Biochemist: What is the target here, and which part of it does the binder face? These are the two chains we start from.
Target, a spore coat protein from Clostridia: MSQQLSQKDLLYLTDHLDIEKQQVQMFTESANQCSDPQCKRMFQDIANMHQRHFDTLSKHISSGRMMS
Starting binder, a nanobody of 121 residues: QVQLQESGGGLVQPGGSLRLSCAASGRISSNYKASWFRQAPGKEREFVAVAMWSGGDTFYADSVQGRFTVSRDDAKNTVYLQMNSLKPEDTAVYYCAIFDRDYYGRLSEYWGQGTQVTVSS

A model of the two together, with the target as the first chain:
Amino acid sequence: MSQQLSQKDLLYLTDHLDIEKQQVQMFTESANQCSDPQCKRMFQDIANMHQRHFDTLSKHISSGRMMS
Amino acid sequence: QVQLQESGGGLVQPGGSLRLSCAASGRISSNYKASWFRQAPGKEREFVAVAMWSGGDTFYADSVQGRFTVSRDDAKNTVYLQMNSLKPEDTAVYYCAIFDRDYYGRLSEYWGQGTQVTVSS
Repeated sequence: MSQQLSQKDLLYLTDHLDIEKQQVQMFTESANQCSDPQCKRMFQDIANMHQRHFDTLSKHISSGRMMS
Repeated sequence: QVQLQESGGGLVQPGGSLRLSCAASGRISSNYKASWFRQAPGKEREFVAVAMWSGGDTFYADSVQGRFTVSRDDAKNTVYLQMNSLKPEDTAVYYCAIFDRDYYGRLSEYWGQGTQVTVSS
């Protein structure tokens, strides 16, 4: 029994993917702007967390294949 | 408010190619996502492809992986689905959809009327 991605599923998944990608970008930039090593590390760790969330969500869009 | 119109469908032999177009009119945010779904007779509508706005990310259903490419032409406010190596099982009505978050933060979905694709030997 195969589950197909519904339009409502896609609506919410793509909304959250967009949010997670924005958070990765924002925290990466914050890390780059920090001079304090602990601050840089903290922001990079948060950016990495959002990247993991992005990856998890994208797997639900059938294969999760990305074309760059 | 947003109107979508698909075109480019038709009859094609197995192994053939088609390019579908989806022209959008009306106001769309810069963060919208453009998607293609399809529905064969007697079946549920199924996901085909999605193009994220930011960063150029695209995602595809397993059944079309490597054969279909979704893209955008921002100058024409148009989304495309290039379909290569077409198979009879790709026969369906193809729908364009726009997913958007409006000015008030509400999630909206807009749908076109569909264009028929028939792959027949």

Structural biologist: Spore coat proteins help form the protective shell around bacterial spores, and this sequence may be one domain of the whole protein. The site is mostly helical. One stretch runs from Q7 to K21, with L10, L11, L17 and Y12 offering greasy surface, D15 and D18 negative charge, and K21 positive charge. F54, S58, I61, S62 and S63 lie alongside, and Q4, L5 and S6 form a nearby loop. Nothing here was measured in the lab: structures and binding effects alike are computational predictions. Binder residues are counted straight along the chain, not by an antibody numbering scheme. For the starting binder, the modelling does not settle on a trustworthy docked arrangement.

Biochemist: The first round pairs N31→R in CDR1 with F99→L in CDR3. What happens?

Structural biologist: Predicted binding is essentially unchanged, so the parent stays. Neither version docks reliably, so there are no contacts to explain the result. The pair adds a positive charge and trims an aromatic ring to a smaller greasy side chain.

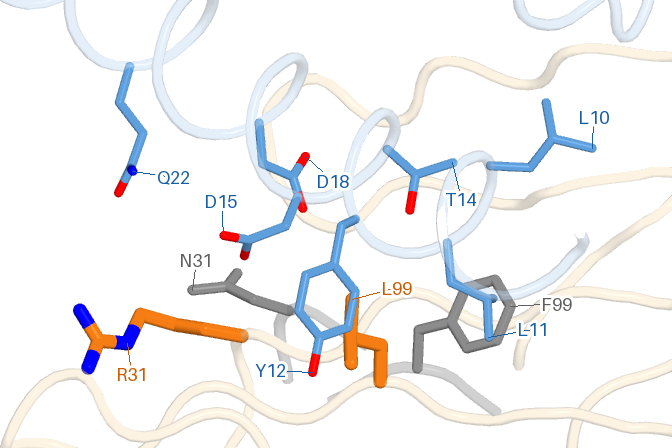
Close-up of N31→R and F99→L, with old side chains in gray, new ones in orange and target residues L10, L11, Y12, T14, D15, D18 and Q22 in blue. In every panel, a dashed line is a polar contact in that particular model; the text goes by what most predictions agree on, which may be fewer bonds.

Biochemist: Next is G56→H in CDR2, which puts a ring where there was no side chain.

Structural biologist: It is predicted to be harmless, and no better than that, so the parent is kept. Again there is no dependable pose on either side of the swap, and the reason stays open.

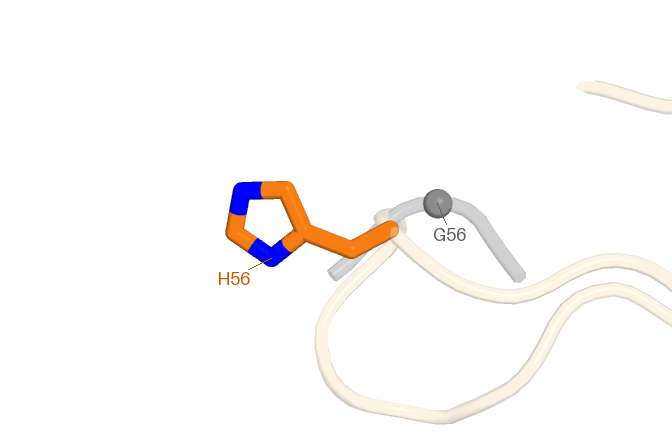
Close-up of G56→H, with no target residue close enough to be drawn.

Biochemist: What about K33→Y in CDR1, a positive charge traded for an aromatic ring?

Structural biologist: This one is predicted to diminish binding, and the parent keeps its lysine. The docking is still unsettled, so any reason is tentative, but the site does carry acids that a lysine could pair with and a tyrosine could not.

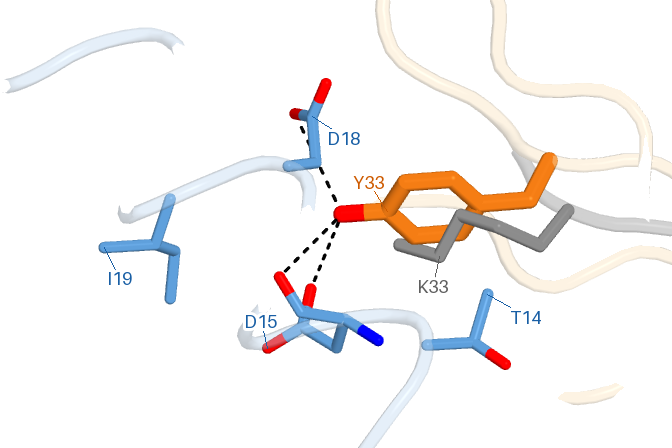
Close-up of K33→Y, with target residues T14, D15, D18 and I19 drawn.

Biochemist: Now F59→I in CDR2 joined with F99→L in CDR3.

Structural biologist: Predicted affinity increases, and this double swap becomes the new parent. It also brings a pose the modelling can commit to: I59 rests against the target's L17 and I61, and L99 against L11. Smaller greasy side chains may suit this leucine-rich surface better than phenylalanines. F99→L was also in the first round, without a gain, but N31→R was there too, so the credit can't be assigned to F59→I alone.

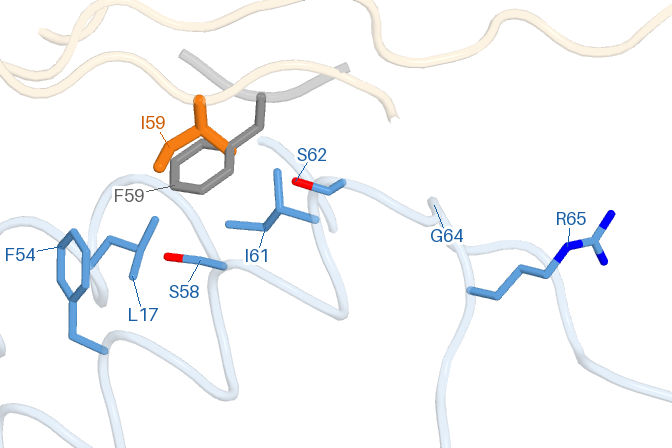
Close-up of F59→I, with target residues L17, F54, S58, I61, S62, G64 and R65 drawn.

Biochemist: K33→Y comes back, this time with A97→V at the start of CDR3.

Structural biologist: The pair scores below the parent and is dropped. In the parent, K33 forms salt bridges with D15 and D18, while A97 only grazes L11. With both swaps in place, the reliable pose is gone. Losing the lysine's charge opposite two acids is a likely cause, though this round can't separate the two changes.

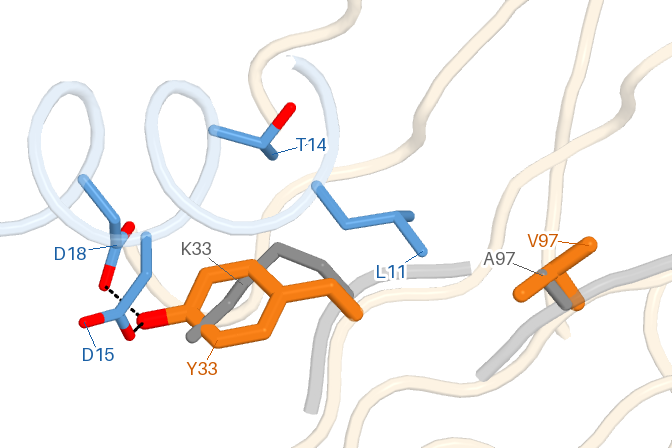
Close-up of K33→Y and A97→V, with target residues L11, T14, D15 and D18 drawn.

Biochemist: Then a triple: S35→V in CDR1, with M52→H and W53→Q in CDR2.

Structural biologist: Predicted binding is weaker, so the parent stands. There, M52 lies against T14, L17 and D18, W53 touches Q22 and hydrogen-bonds to D18 through its backbone, and S35 has slight contact with L10's neighbor, L11. None of these survives in a dependable pose. Replacing greasy M52 with a more polar histidine may hurt beside L17, but the three swaps share the blame.

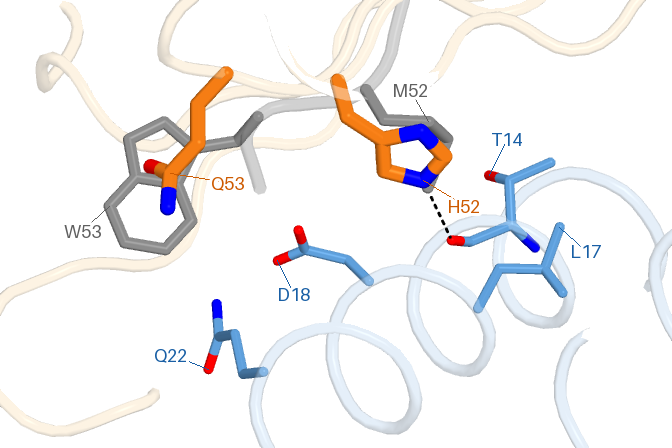
Close-up of M52→H and W53→Q, with target residues T14, L17, D18 and Q22 drawn.

Biochemist: How does K33→N do alongside W53→Y?

Structural biologist: It comes out level with the parent, which is retained. K33's salt bridges to D15 and D18 disappear, but N33 makes hydrogen bonds to T14 and D18, including one to T14's backbone. Y53 keeps only light contact with D18 and Q22, and M52 loses its touch on T14. Perhaps asparagine's hydrogen bonds make up for the missing charge.

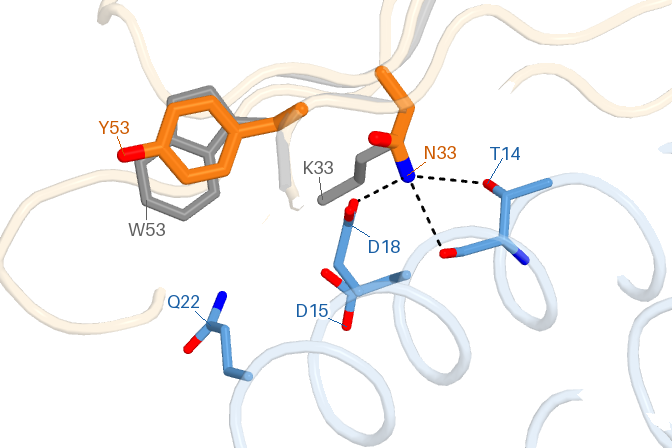
Close-up of K33→N and W53→Y, with target residues T14, D15, D18 and Q22 drawn.

Biochemist: Further along CDR2, S54→N goes in with G55→P.

Structural biologist: There is no real change in predicted binding, and the parent remains. S54 hydrogen-bonds to D18 through both backbone and side chain; N54 merely brushes Q25, and P55 has no lasting contact. Elsewhere, K33 gains contact with T14 and I59 with S58, while D57 loses F54. Those gains may offset the losses.

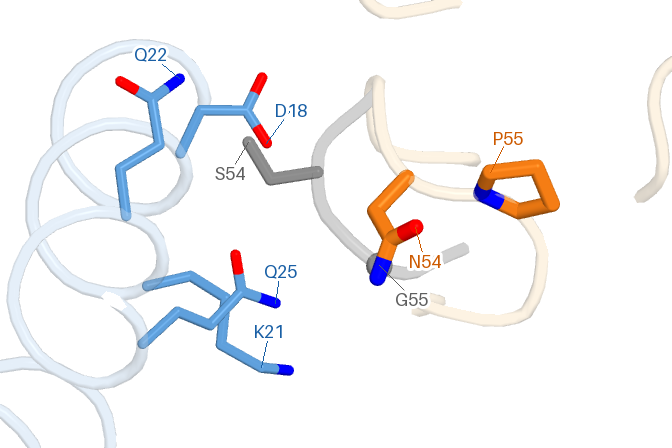
Close-up of S54→N and G55→P, with target residues D18, K21, Q22 and Q25 drawn.

Biochemist: In CDR3, E109→D shortens an acid without removing its charge.

Structural biologist: Predicted affinity holds steady, so the parent is unchanged. Either acid forms a salt bridge with the target's K8 and rests on L11, which fits a swap that preserves charge. L99 also picks up contact with Y12 and D15, without a visible benefit.

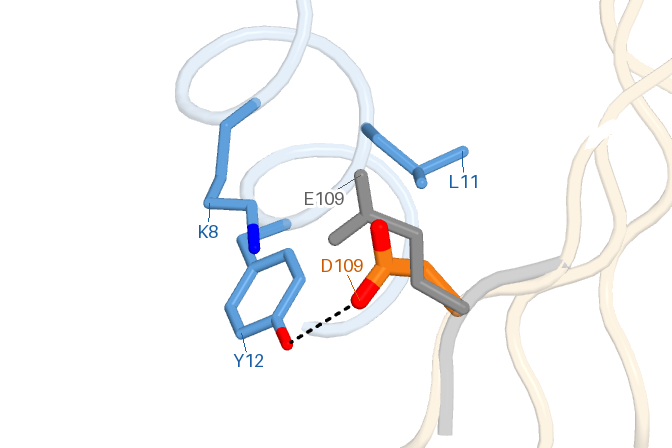
Close-up of E109→D, with target residues K8, L11 and Y12 drawn.

Biochemist: And A97→V on its own?

Structural biologist: It is predicted to be helpful, and it joins the parent. A97 makes only glancing contact with L11, whereas V97 sits firmly against it, even though W111 lets go of the same leucine. The likely reason is valine's larger greasy surface. This also makes K33→Y the probable culprit in the earlier pairing.

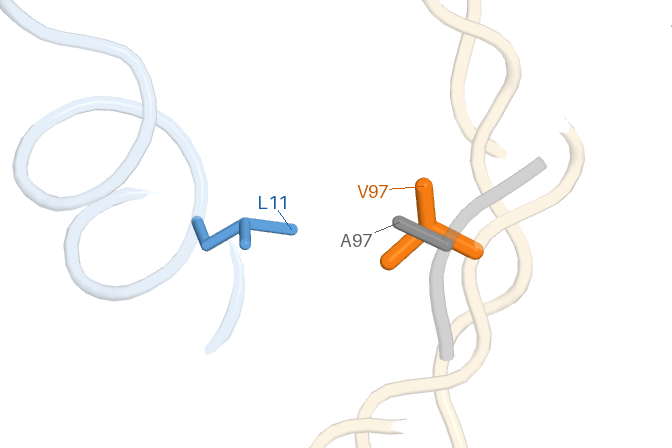
Close-up of A97→V, with target residue L11 drawn.

Biochemist: Three CDR3 swaps arrive together next: R106→D, L107→P and E109→D.

Structural biologist: Together they score above the parent and become the new one. Position 106 has no lasting contact before or after. L107 touches Y12 and D15, while P107 touches K8, L11 and Y12. E109 has only light contact with K8 and L11 in this parent; D109 hydrogen-bonds to Q7. Around them, K33 now meets T14, E44 meets Q4 and F47 meets L5, while K33 loses some contact with D15 and D18, and F37 loses L11. E109→D alone was neutral in an earlier parent, so the gain may need its partners, but no round separates them.

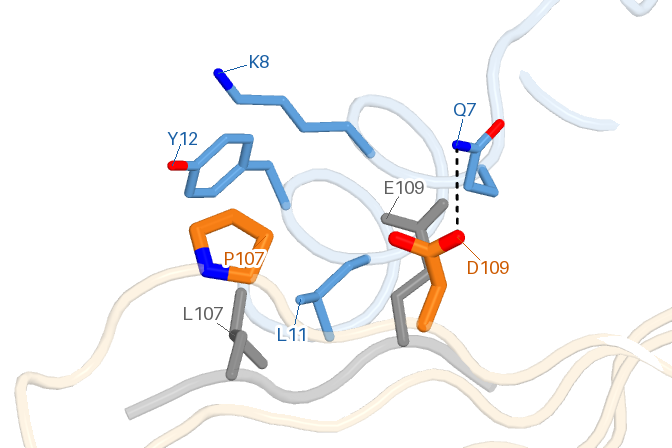
Close-up of L107→P and E109→D, with the old binder laid onto the new pose and target residues Q7, K8, L11 and Y12 drawn.

Biochemist: Back in CDR2, what does S54→Q do?

Structural biologist: It is predicted to make no meaningful difference, and the parent stays. Neither S54 nor Q54 holds a lasting contact in this pose. W53 does lose its contact with D18, apparently at little cost.

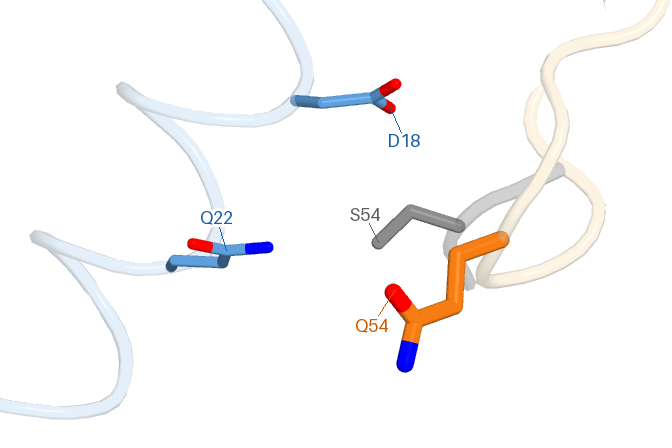
Close-up of S54→Q, with target residues D18 and Q22 drawn.

Biochemist: Then M52→N in CDR2 together with R101→I in CDR3.

Structural biologist: Predicted binding is far weaker, and the parent is kept. M52 covers T14, L17 and D18, while R101 lies on L11 and Y12 and forms a salt bridge with D15. With both replaced, the docked arrangement is no longer reliable. The pair gives up a greasy contact and a charge pairing at once, which plausibly explains the size of the drop, but not how it divides between them.

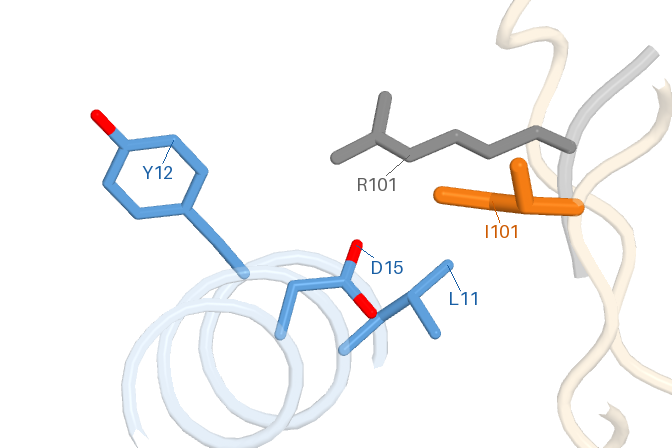
Close-up of R101→I, with target residues L11, Y12 and D15 drawn.

Biochemist: D100→E lengthens an acid in CDR3. How does it fare?

Structural biologist: It is predicted to boost binding, and E100 enters the parent. The contacts don't say why: either acid only skims L11, and the new pose even loses W53's contact with D18 and P107's with L11.

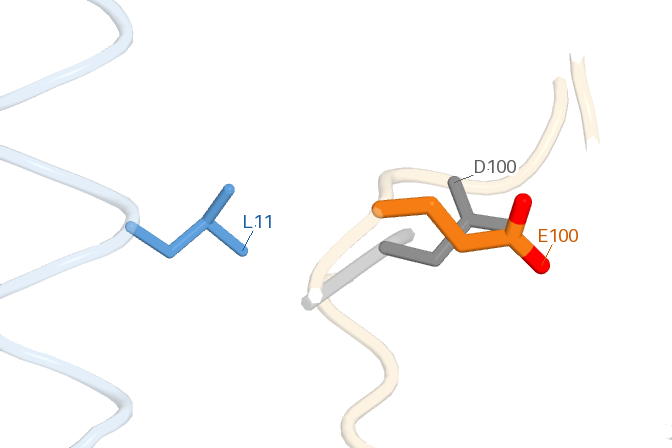
Close-up of D100→E, with target residue L11 drawn.

Biochemist: Position 31 returns with N31→K.

Structural biologist: Predicted binding stays where it was, and so does the parent. Neither side chain keeps a lasting hold on the target, so an added charge here seems to have little to act on.

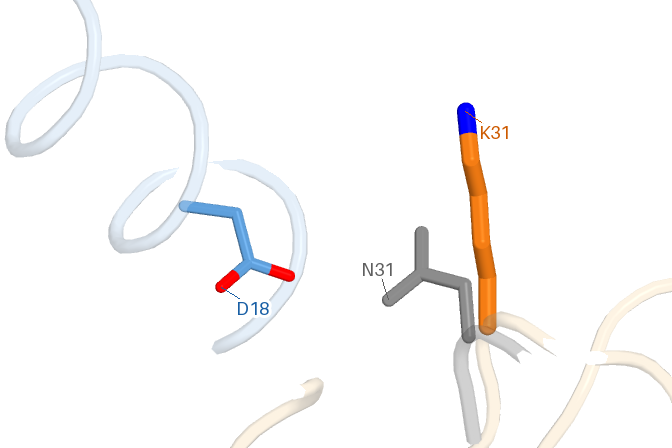
Close-up of N31→K, with target residue D18 drawn.

Biochemist: Now S35→F in CDR1, V50→I in CDR2 and L99→I in CDR3, all at once.

Structural biologist: The trio is predicted to be very harmful, and the parent stands. S35 lightly touches L10, V50 sits on L10 and T14, and L99 reaches Q7, L10 and L11. The trustworthy pose vanishes with the swaps. All three make greasy side chains bulkier or differently shaped near L10, so a poorer fit is plausible, but no single swap can be blamed.

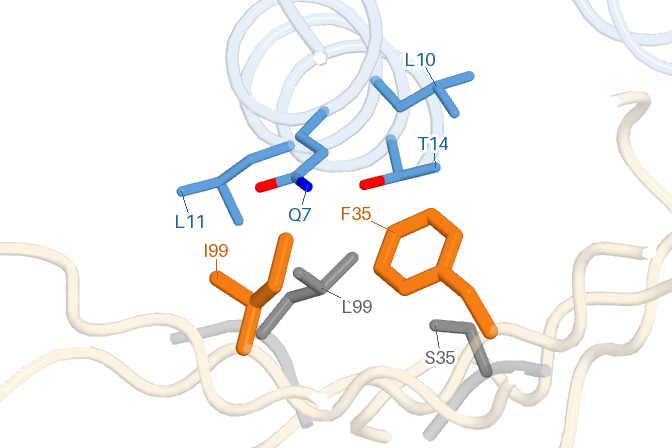
Close-up of S35→F and L99→I, with target residues Q7, L10, L11 and T14 drawn.

Biochemist: And G55→Y with D57→T in CDR2, plus E100→Q in CDR3?

Structural biologist: Predicted affinity decreases, so the parent holds. Y55 gains contact with D18, K21, Q22 and Q25, yet T57 keeps only F54 and loses D57's salt bridge with K21. Q100 still just grazes L11. I59 gains S62, and P107 gains K8 and L11, while F37 loses S6, E44 loses Q4 and Y60 loses its backbone hydrogen bond to S62. The lost charge pair may outweigh the new contacts, though the three swaps aren't separated.

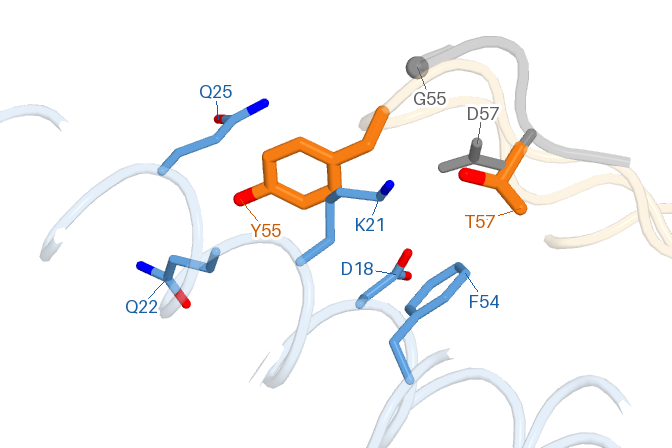
Close-up of G55→Y and D57→T, with target residues D18, K21, Q22, Q25 and F54 drawn.

Biochemist: So which design ends up best?

Structural biologist: The parent that took in D100→E. It carries F59→I, A97→V, F99→L, D100→E, R106→D, L107→P and E109→D, and it scores far above the start, with moderate confidence in its modelled interface.
Best design: QVQLQESGGGLVQPGGSLRLSCAASGRISSNYKASWFRQAPGKEREFVAVAMWSGGDTIYADSVQGRFTVSRDDAKNTVYLQMNSLKPEDTAVYYCVILERDYYGDPSDYWGQGTQVTVSS

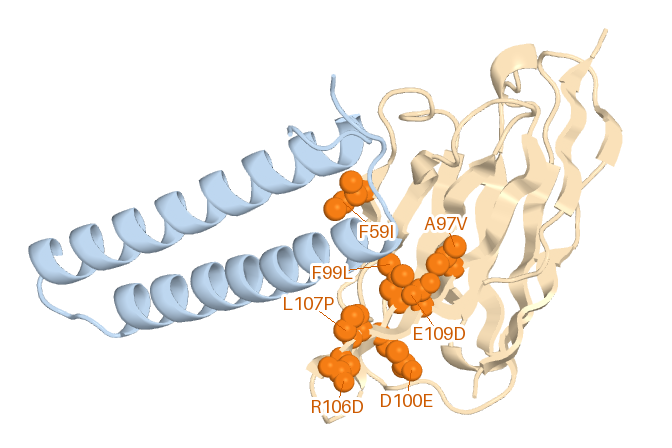
The whole final complex, with the target in pale blue, the binder in pale orange and the side chains that differ from the start as orange spheres.

Biochemist: What does this target want from a binder?

Structural biologist: The predictions favor a greasy center flanked by well-placed charges. For the center, L99 meets Q7, L10 and L11, V50 meets L10 and T14, M52 covers T14, L17 and D18, and I59 meets I61. V97 has the clearest support, since that swap helped alone. Polar replacements at 52 appear only in losing combinations, as does isoleucine at 99, so both are cautions rather than proven faults.

For charge, K33 pairs with D15 and D18, R101 with D15, and D57 with K21. Position 33 wants a side chain that can answer those acids: tyrosine lost both times, while asparagine, with its hydrogen bonds, held even beside W53→Y. Losing the charge at 101 or 57 went with weaker predicted binding, but always in company. D109 adds a hydrogen bond to Q7, although its benefit appeared only alongside R106→D and L107→P.

Positions 31 and 54 look tolerant, and the one swap at 56 was neutral, though tested before there was a reliable pose. Framework residues such as F37, F47 and D62 also touch the target, but none was varied. The predictions favor keeping the greasy center and the charge pairs intact, and not counting on extra contacts alone: Y55 made several, and its design still scored lower.